The target is an antibiotic biosynthesis monooxygenase from Pseudomonadota.

Target sequence: MKEVSAVAITLAKPGFEDKVGIALEALIAPTRQEKGMLQYEMHRDPKNPRSFVFIERWEDEEDFRVHCGSRHVEAYLKQTDGWIEHSVLYTLEKVA

Starting minibinder sequence: SDEEVERRLVRLIQRLAEMLARHGRSADDYSGEGYRIIAALLERLARGQPVTADFVREFIAGMSVEQKRDLYRRLFQLNQYYAIAGGEDAE

All structures and binding outcomes below are computed predictions, not measurements.

## Variant 1

Swapping G to L at position 86 of the binder improves predicted binding. Neither residue at this helix 4 site makes steady contact with the target. Elsewhere, binder R25, D29 and Y35 lose polar bonds to target E74, K78 and L77, respectively. The contacts do not explain the gain, although leucine may stabilize the helix better than glycine. This variant becomes the reference, the best design so far and the basis for further swaps.

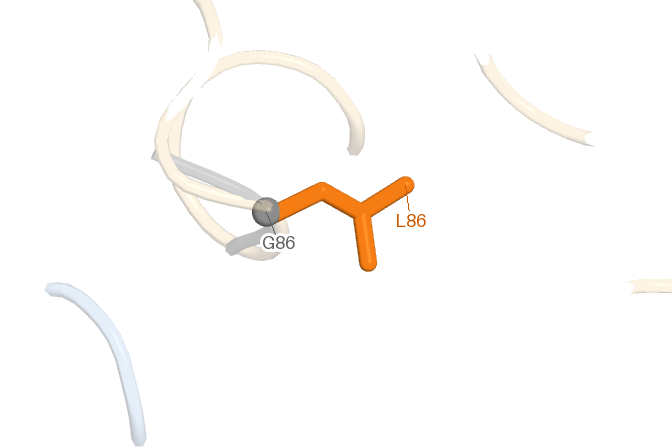
G to L at position 86, with the old residue gray and the new orange; target residues, otherwise blue, are too distant to appear. Throughout, dashed lines are the polar contacts of just the one model drawn; the text counts only contacts that most of the models share.

## Variant 2

The variant with D to G at position 29 and G to M at position 34 is predicted to bind better. Loop residue 29 only grazes target K78 before and after, whereas M34 in helix 2 rests against target D81, which glycine scarcely reached. Binder R25 regains its salt bridge to target E74, and binder D28 and Y30 engage target K78, although binder Q80 and A85 lose contacts. Either loop flexibility or the added packing may help. Both swaps enter the reference.

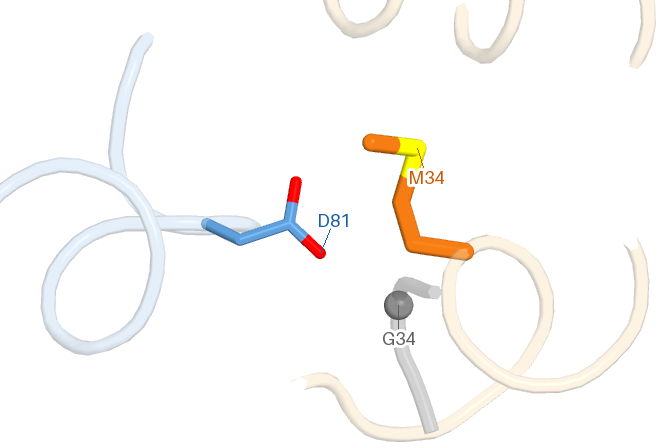
G to M at position 34, with target D81.

## Variant 3

The F to Q swap at position 76 is roughly neutral for predicted affinity. This helix 4 phenylalanine only brushes target S87, and glutamine makes no lasting contact, while binder Q80 gains packing against target L89. The ring appears dispensable, but the swap is not kept.

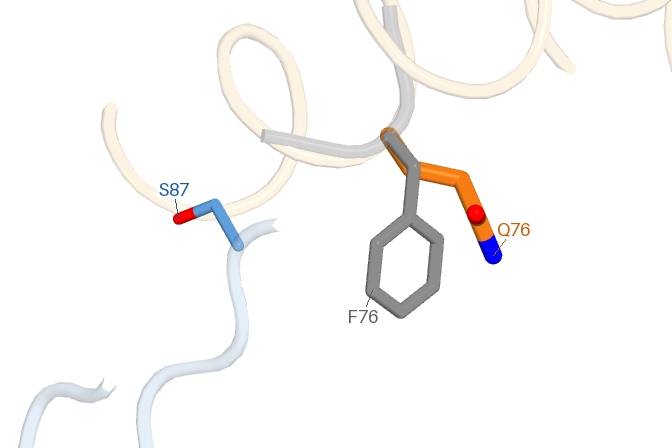
F to Q at position 76, with target S87.

## Variant 4

The binder bearing Y to R at position 35 is expected to hold the target about as well as the reference. Neither side chain at this helix 2 site touches the target consistently, which may explain the tolerance. The reference is unchanged.

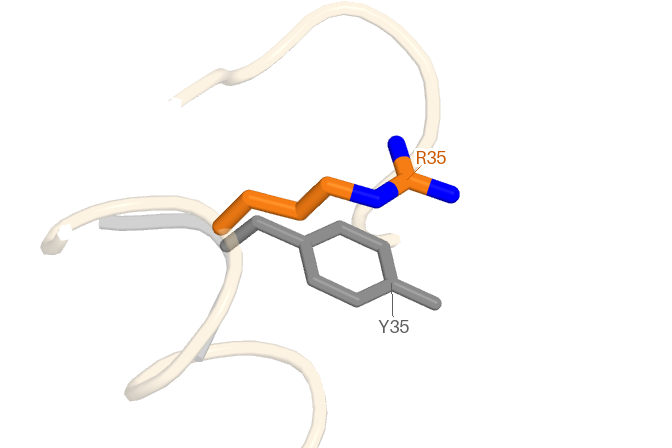
Y to R at position 35, with no target residue near enough to draw.

## Variant 5

Combining Y to Q at position 30 with Q to W at position 77 is computed to be strongly unfavorable. In the reference, binder Y30 lies against target K78, while Q77 in helix 4 packs against target L77 and S87 and hydrogen-bonds to the latter. The variant cannot be placed reliably on the target. Tryptophan may be too bulky here, but its effect is inseparable from the loss of tyrosine.

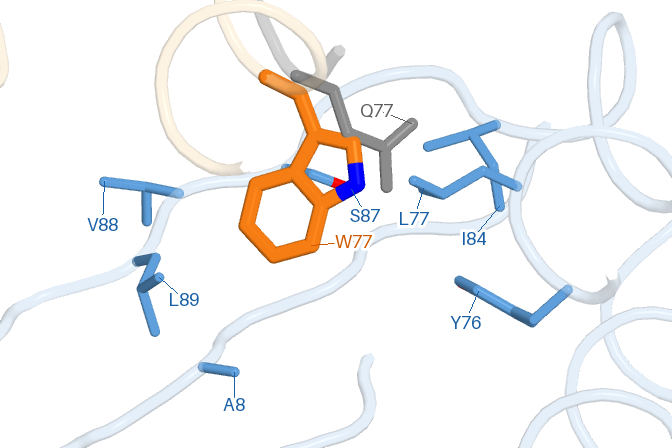
Q to W at position 77, with target residues including Y76, L77 and S87.

## Variant 6

With G to Y at position 29, predicted binding worsens sharply. Glycine merely skims target K78, whereas tyrosine settles against target E74. Binder D28 and Y30 lose their hold on target K78, and binder M34 leaves target D81. Accommodating a large ring probably displaces the loop.

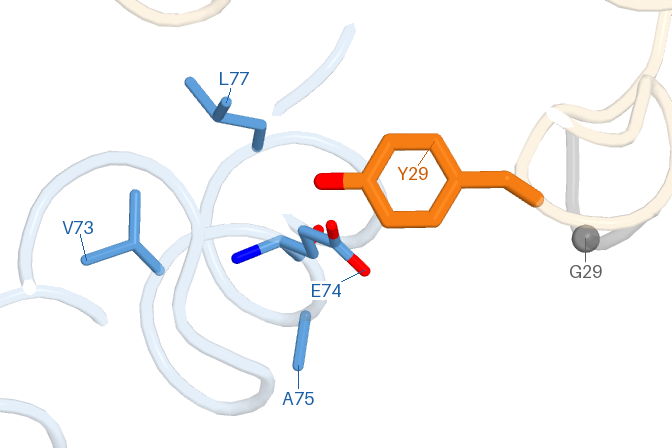
G to Y at position 29, with the old binder overlaid on the new pose beside target V73, E74, A75 and L77.

## Variant 7

The variant with G to A at position 29 and Q to A at position 77 binds far worse in the model. Binder A29 meets target E74, while binder Y30 loses its packing against target K78. Binder A77 hardly reaches target S87, giving up glutamine's hydrogen bond there and its packing against target L77. Either swap could be responsible.

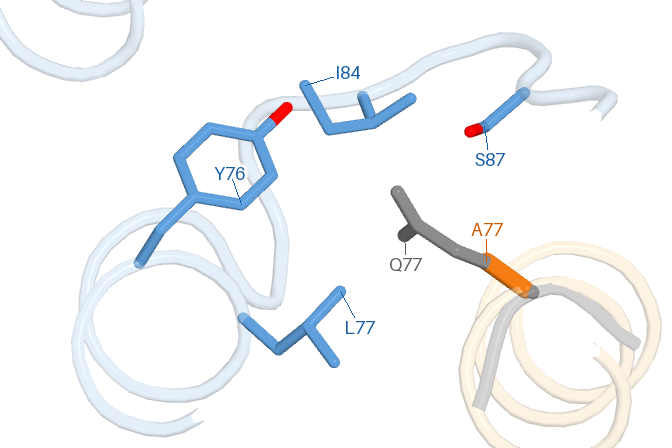
Q to A at position 77, with target Y76, L77, I84 and S87.

## Variant 8

Swapping Q to L at position 80 and Y to N at position 81 greatly reduces predicted affinity. In the reference, binder Q80 hydrogen-bonds to the backbone of target L89, and binder Y81 sits among target C68, V73, L77 and L89. No dependable complex emerges for the variant. Leucine cannot make that side-chain bond, and asparagine is small and polar for such a hydrophobic patch, so both helix 4 swaps may contribute.

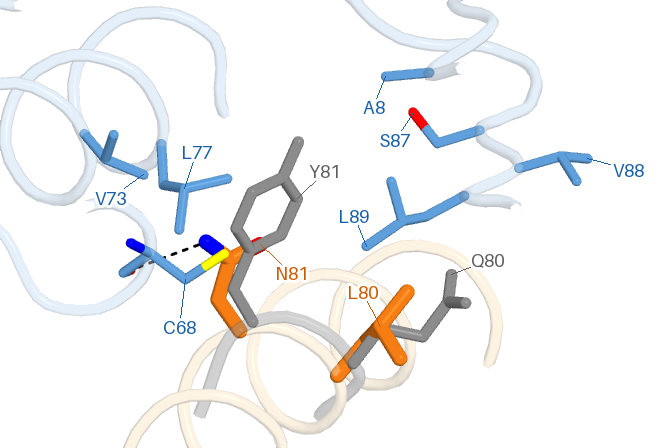
Q to L at position 80 and Y to N at position 81, with target residues including C68, V73, L77 and L89.

## Variant 9

The binder bearing G to S at position 29, Y to F at position 30 and A to E at position 39 is predicted to attach far more weakly than the reference. Binder S29 gains a hydrogen bond to target E74, but F30 retains little of tyrosine's contact with target K78. Binder D28 loses its bond to K78 and M34 its packing against target D81, although A85 gains contact with target C68. Residue 39 in helix 2 stays off the interface. Loop rearrangement is a plausible cause, but no swap is isolated.

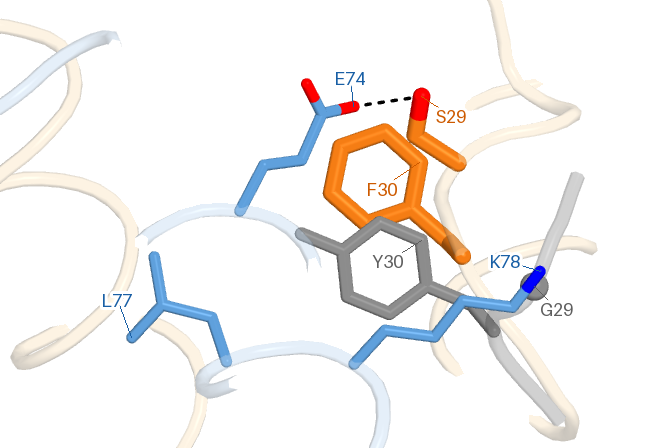
G to S at position 29 and Y to F at position 30, with target E74, L77 and K78.

## Variant 10

Together, R to H at position 25, Y to F at position 30 and Y to E at position 81 are highly unfavorable for predicted binding. The new contacts are unknown because the pose is uncertain. Histidine is a poor replacement in the salt bridge from binder loop residue R25 to target E74, and glutamate would bring charge into the hydrophobic patch covered by binder Y81. Both seem more disruptive than removing a hydroxyl beside target K78.

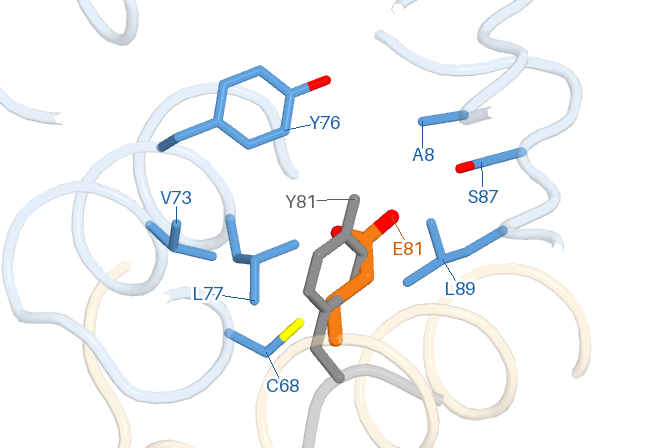
Y to E at position 81, overlaid on the earlier pose, with target residues including C68, V73, L77 and L89.

## Variant 11

Modelled binding worsens greatly with Y to D at position 30. Tyrosine's packing against target K78 disappears, and aspartate finds no steady partner despite its complementary charge. Binder D28 trades its backbone hydrogen bond to K78 for a salt bridge, and binder Y35 now leans on that lysine. This single swap suggests that the loop prefers a larger, less polar residue at position 30.

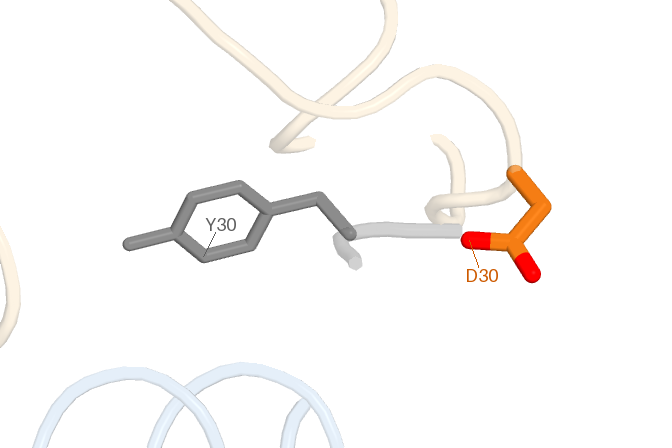
Y to D at position 30, with the old binder overlaid on the new pose and no target residue in drawing range.

## Variant 12

The variant with Y to S at position 30, R to P at position 74 and Y to Q at position 81 is expected to bind much worse. It yields no trustworthy pose. The swaps remove the rings facing target K78 and the hydrophobic patch, along with the arginine that pairs with target D81. Proline may also distort helix 4.

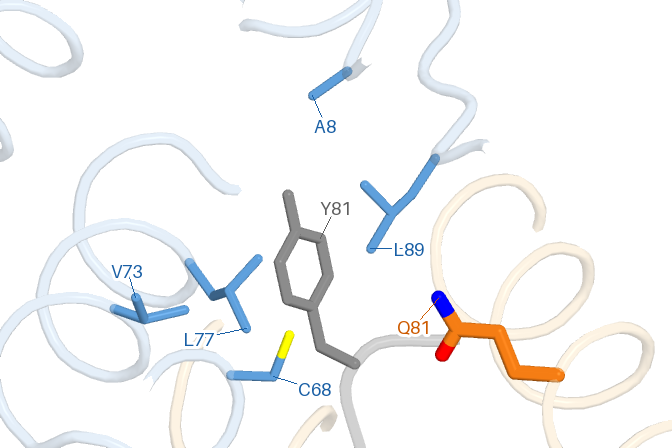
Y to Q at position 81, overlaid on the earlier pose, with target A8, C68, V73, L77 and L89.

## Variant 13

Swapping D to I at position 28, M to Q at position 34 and Q to M at position 80 steeply lowers computed affinity. In the reference, these residues supply a backbone hydrogen bond to target K78, packing against target D81 and a bond to the backbone of target L89, respectively. Methionine is unlikely to replace that last bond, but the variant's placement is unreliable and the cause remains open.

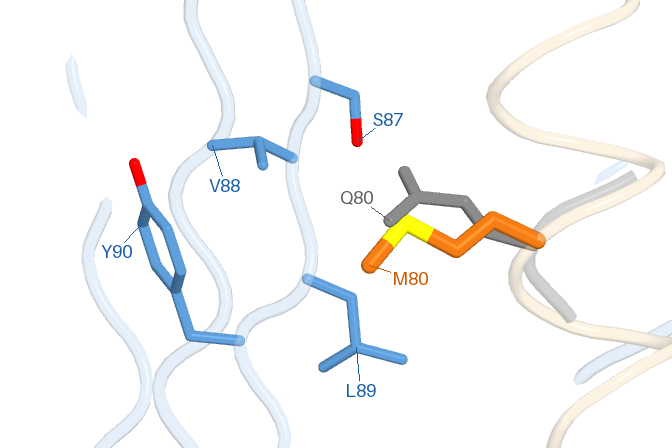
Q to M at position 80, overlaid on the earlier pose, with target S87, V88, L89 and Y90.

## Variant 14

The binder bearing R to E at position 73, R to Y at position 74 and A to S at position 85 is predicted to hold the target far less well than the reference. Binder residue 73 exchanges a hydrogen bond to the backbone of target E85 for packing against target H86. Binder Y74 contacts target L77 and D81 and bonds to the L77 backbone, but the salt bridge to D81 is gone, as is the packing of binder M34. Residue 85 remains marginal. Losing positive charge from helix 4 near acidic target residues may outweigh the new contacts.

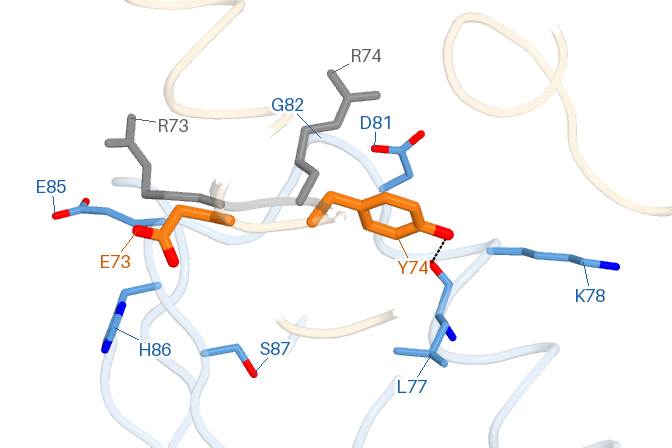
R to E at position 73 and R to Y at position 74, with target residues including L77, D81, E85 and H86.

## Variant 15

The combination of Y to L at position 30, E to Q at position 58 and L to V at position 78 is favorable for predicted binding. Binder L30 only grazes target K78, V78 gives up a faint contact with target L77, and residue 58 in helix 3 remains off the interface. The benefit may be indirect: binder S31 now hydrogen-bonds to target D81, Q80 bonds to the backbone of target S87, and A85 meets target C68, although the R25 salt bridge is lost. All three swaps join the reference, with their separate contributions unknown.

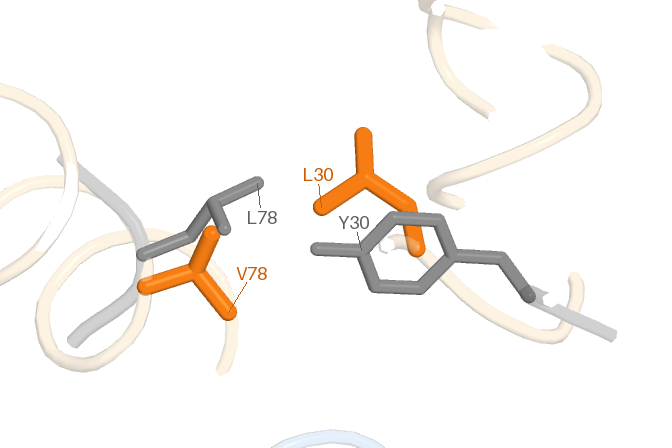
Y to L at position 30 and L to V at position 78, with the old binder overlaid on the new pose and no target residue close enough to show.

## Variant 16

Predicted binding improves with I to A at position 13, Y to R at position 35 and A to R at position 61. These sites, in helix 1, helix 2 and a loop, have no persistent target contact before or after, so contacts do not explain the result. The position 35 swap alone is neutral in an earlier background. All three are carried forward.

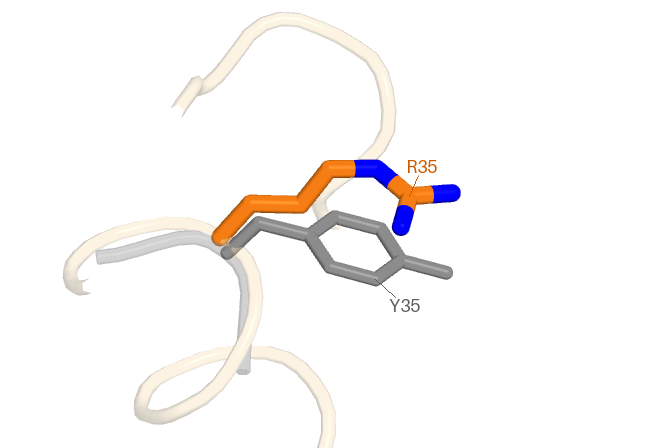
Y to R at position 35, with no target residue near enough to draw.

## Variant 17

The variant with R to E at position 74 and Y to W at position 81 is modelled to bind far worse. No reliable pose is found. Glutamate would face target D81 with a like charge in place of a salt bridge, and tryptophan may not fit the hydrophobic patch that accepts tyrosine. Neither explanation is tested separately.

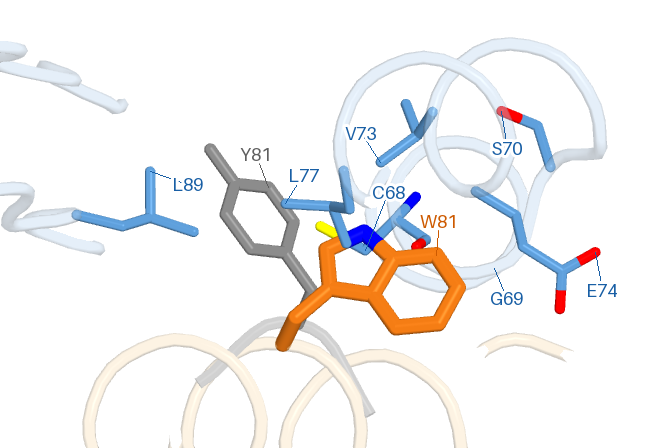
Y to W at position 81, overlaid on the earlier pose, with target residues including C68, V73, L77 and L89.

## Variant 18

Swapping G to S at position 29, L to F at position 30 and D to E at position 54 leaves predicted affinity about level. Binder S29 turns a glancing contact with target E74 into packing and a hydrogen bond, while F30, like leucine, only brushes target K78. Residue 54 in helix 3 makes no steady contact. Binder S31 trades its bond to target D81 for packing against target K78, so gains and losses may cancel. The reference stands.

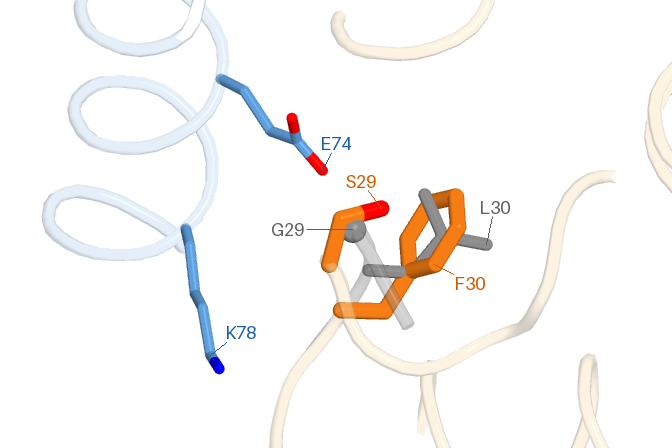
G to S at position 29 and L to F at position 30, with target E74 and K78.

## Variant 19

The binder bearing G to S at position 29, L to F at position 30 and F to Q at position 76 is expected to attach about as well as the reference. Again, binder S29 bonds to target E74, F30 skims target K78, and S31 loses its bond to target D81. Binder Q76 drops a slight contact with target S87. The S29 and F30 pair also occurs in variant 9, so the large loss there may reflect the earlier background or the swap at position 39. These swaps are not kept.

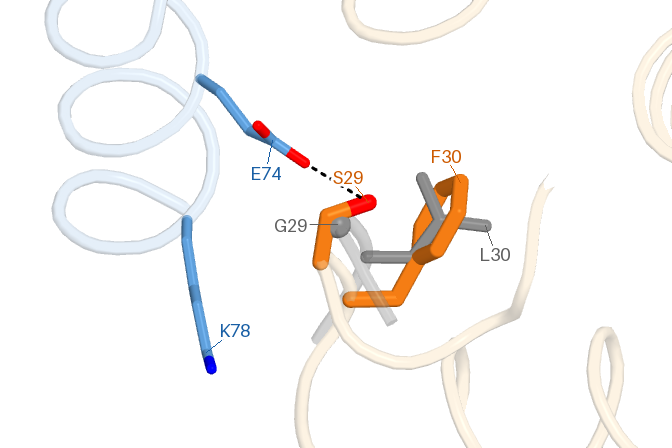
G to S at position 29 and L to F at position 30, beside target E74 and K78.

## Final design

The best design is variant 16, which accumulates the swaps of variants 1, 2, 15 and 16. It has a confidently modelled interface and is predicted to bind far better than the starting design.

Final sequence: SDEEVERRLVRLAQRLAEMLARHGRSADGLSGEMRRIIAALLERLARGQPVTADFVRQFIRGMSVEQKRDLYRRLFQVNQYYAIALGEDAE

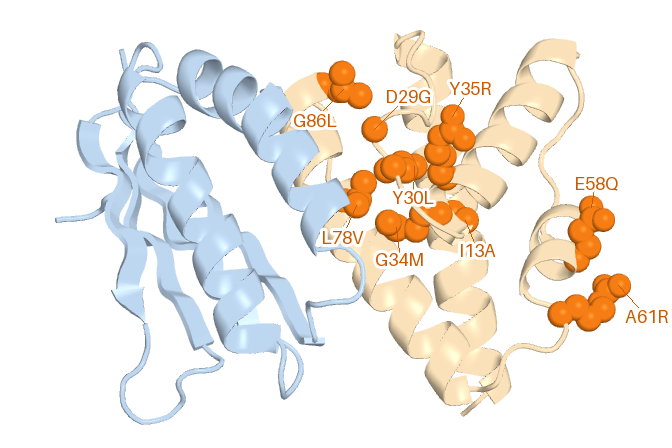
The final complex, with the target pale blue, the binder pale orange and side chains that differ from the start as orange spheres.

## What the predictions favor

The predictions favor an interface carried by binder helix 4. Tyrosine at 81, isoleucine at 84 and alanine at 85 cover the hydrophobic surface formed by target F64, C68, V73, L77 and L89. Glutamine at 77 fits against target L77 and S87, and glutamine at 80 hydrogen-bonds to the strand backbone at target S87 and L89. Around this core, binder D70 and R74 form salt bridges with target K13 and D81, respectively, and binder Y82 hydrogen-bonds to target E74. Support for these positions comes from modelled contacts and, for some, combined swaps.

In the binder loop, the favored arrangement bonds the D28 backbone to target K78 and S31 to target D81. Position 29 suits glycine, with serine tolerated in the final background, and position 30 suits leucine or an aromatic residue. The retained swaps all lie at the margins of the interface or away from it. The predictions argue against tyrosine at 29 and aspartate at 30, each tested alone, and more tentatively against replacing binder R74, Q77, Q80 or Y81, since every variant that does so is predicted to bind far worse.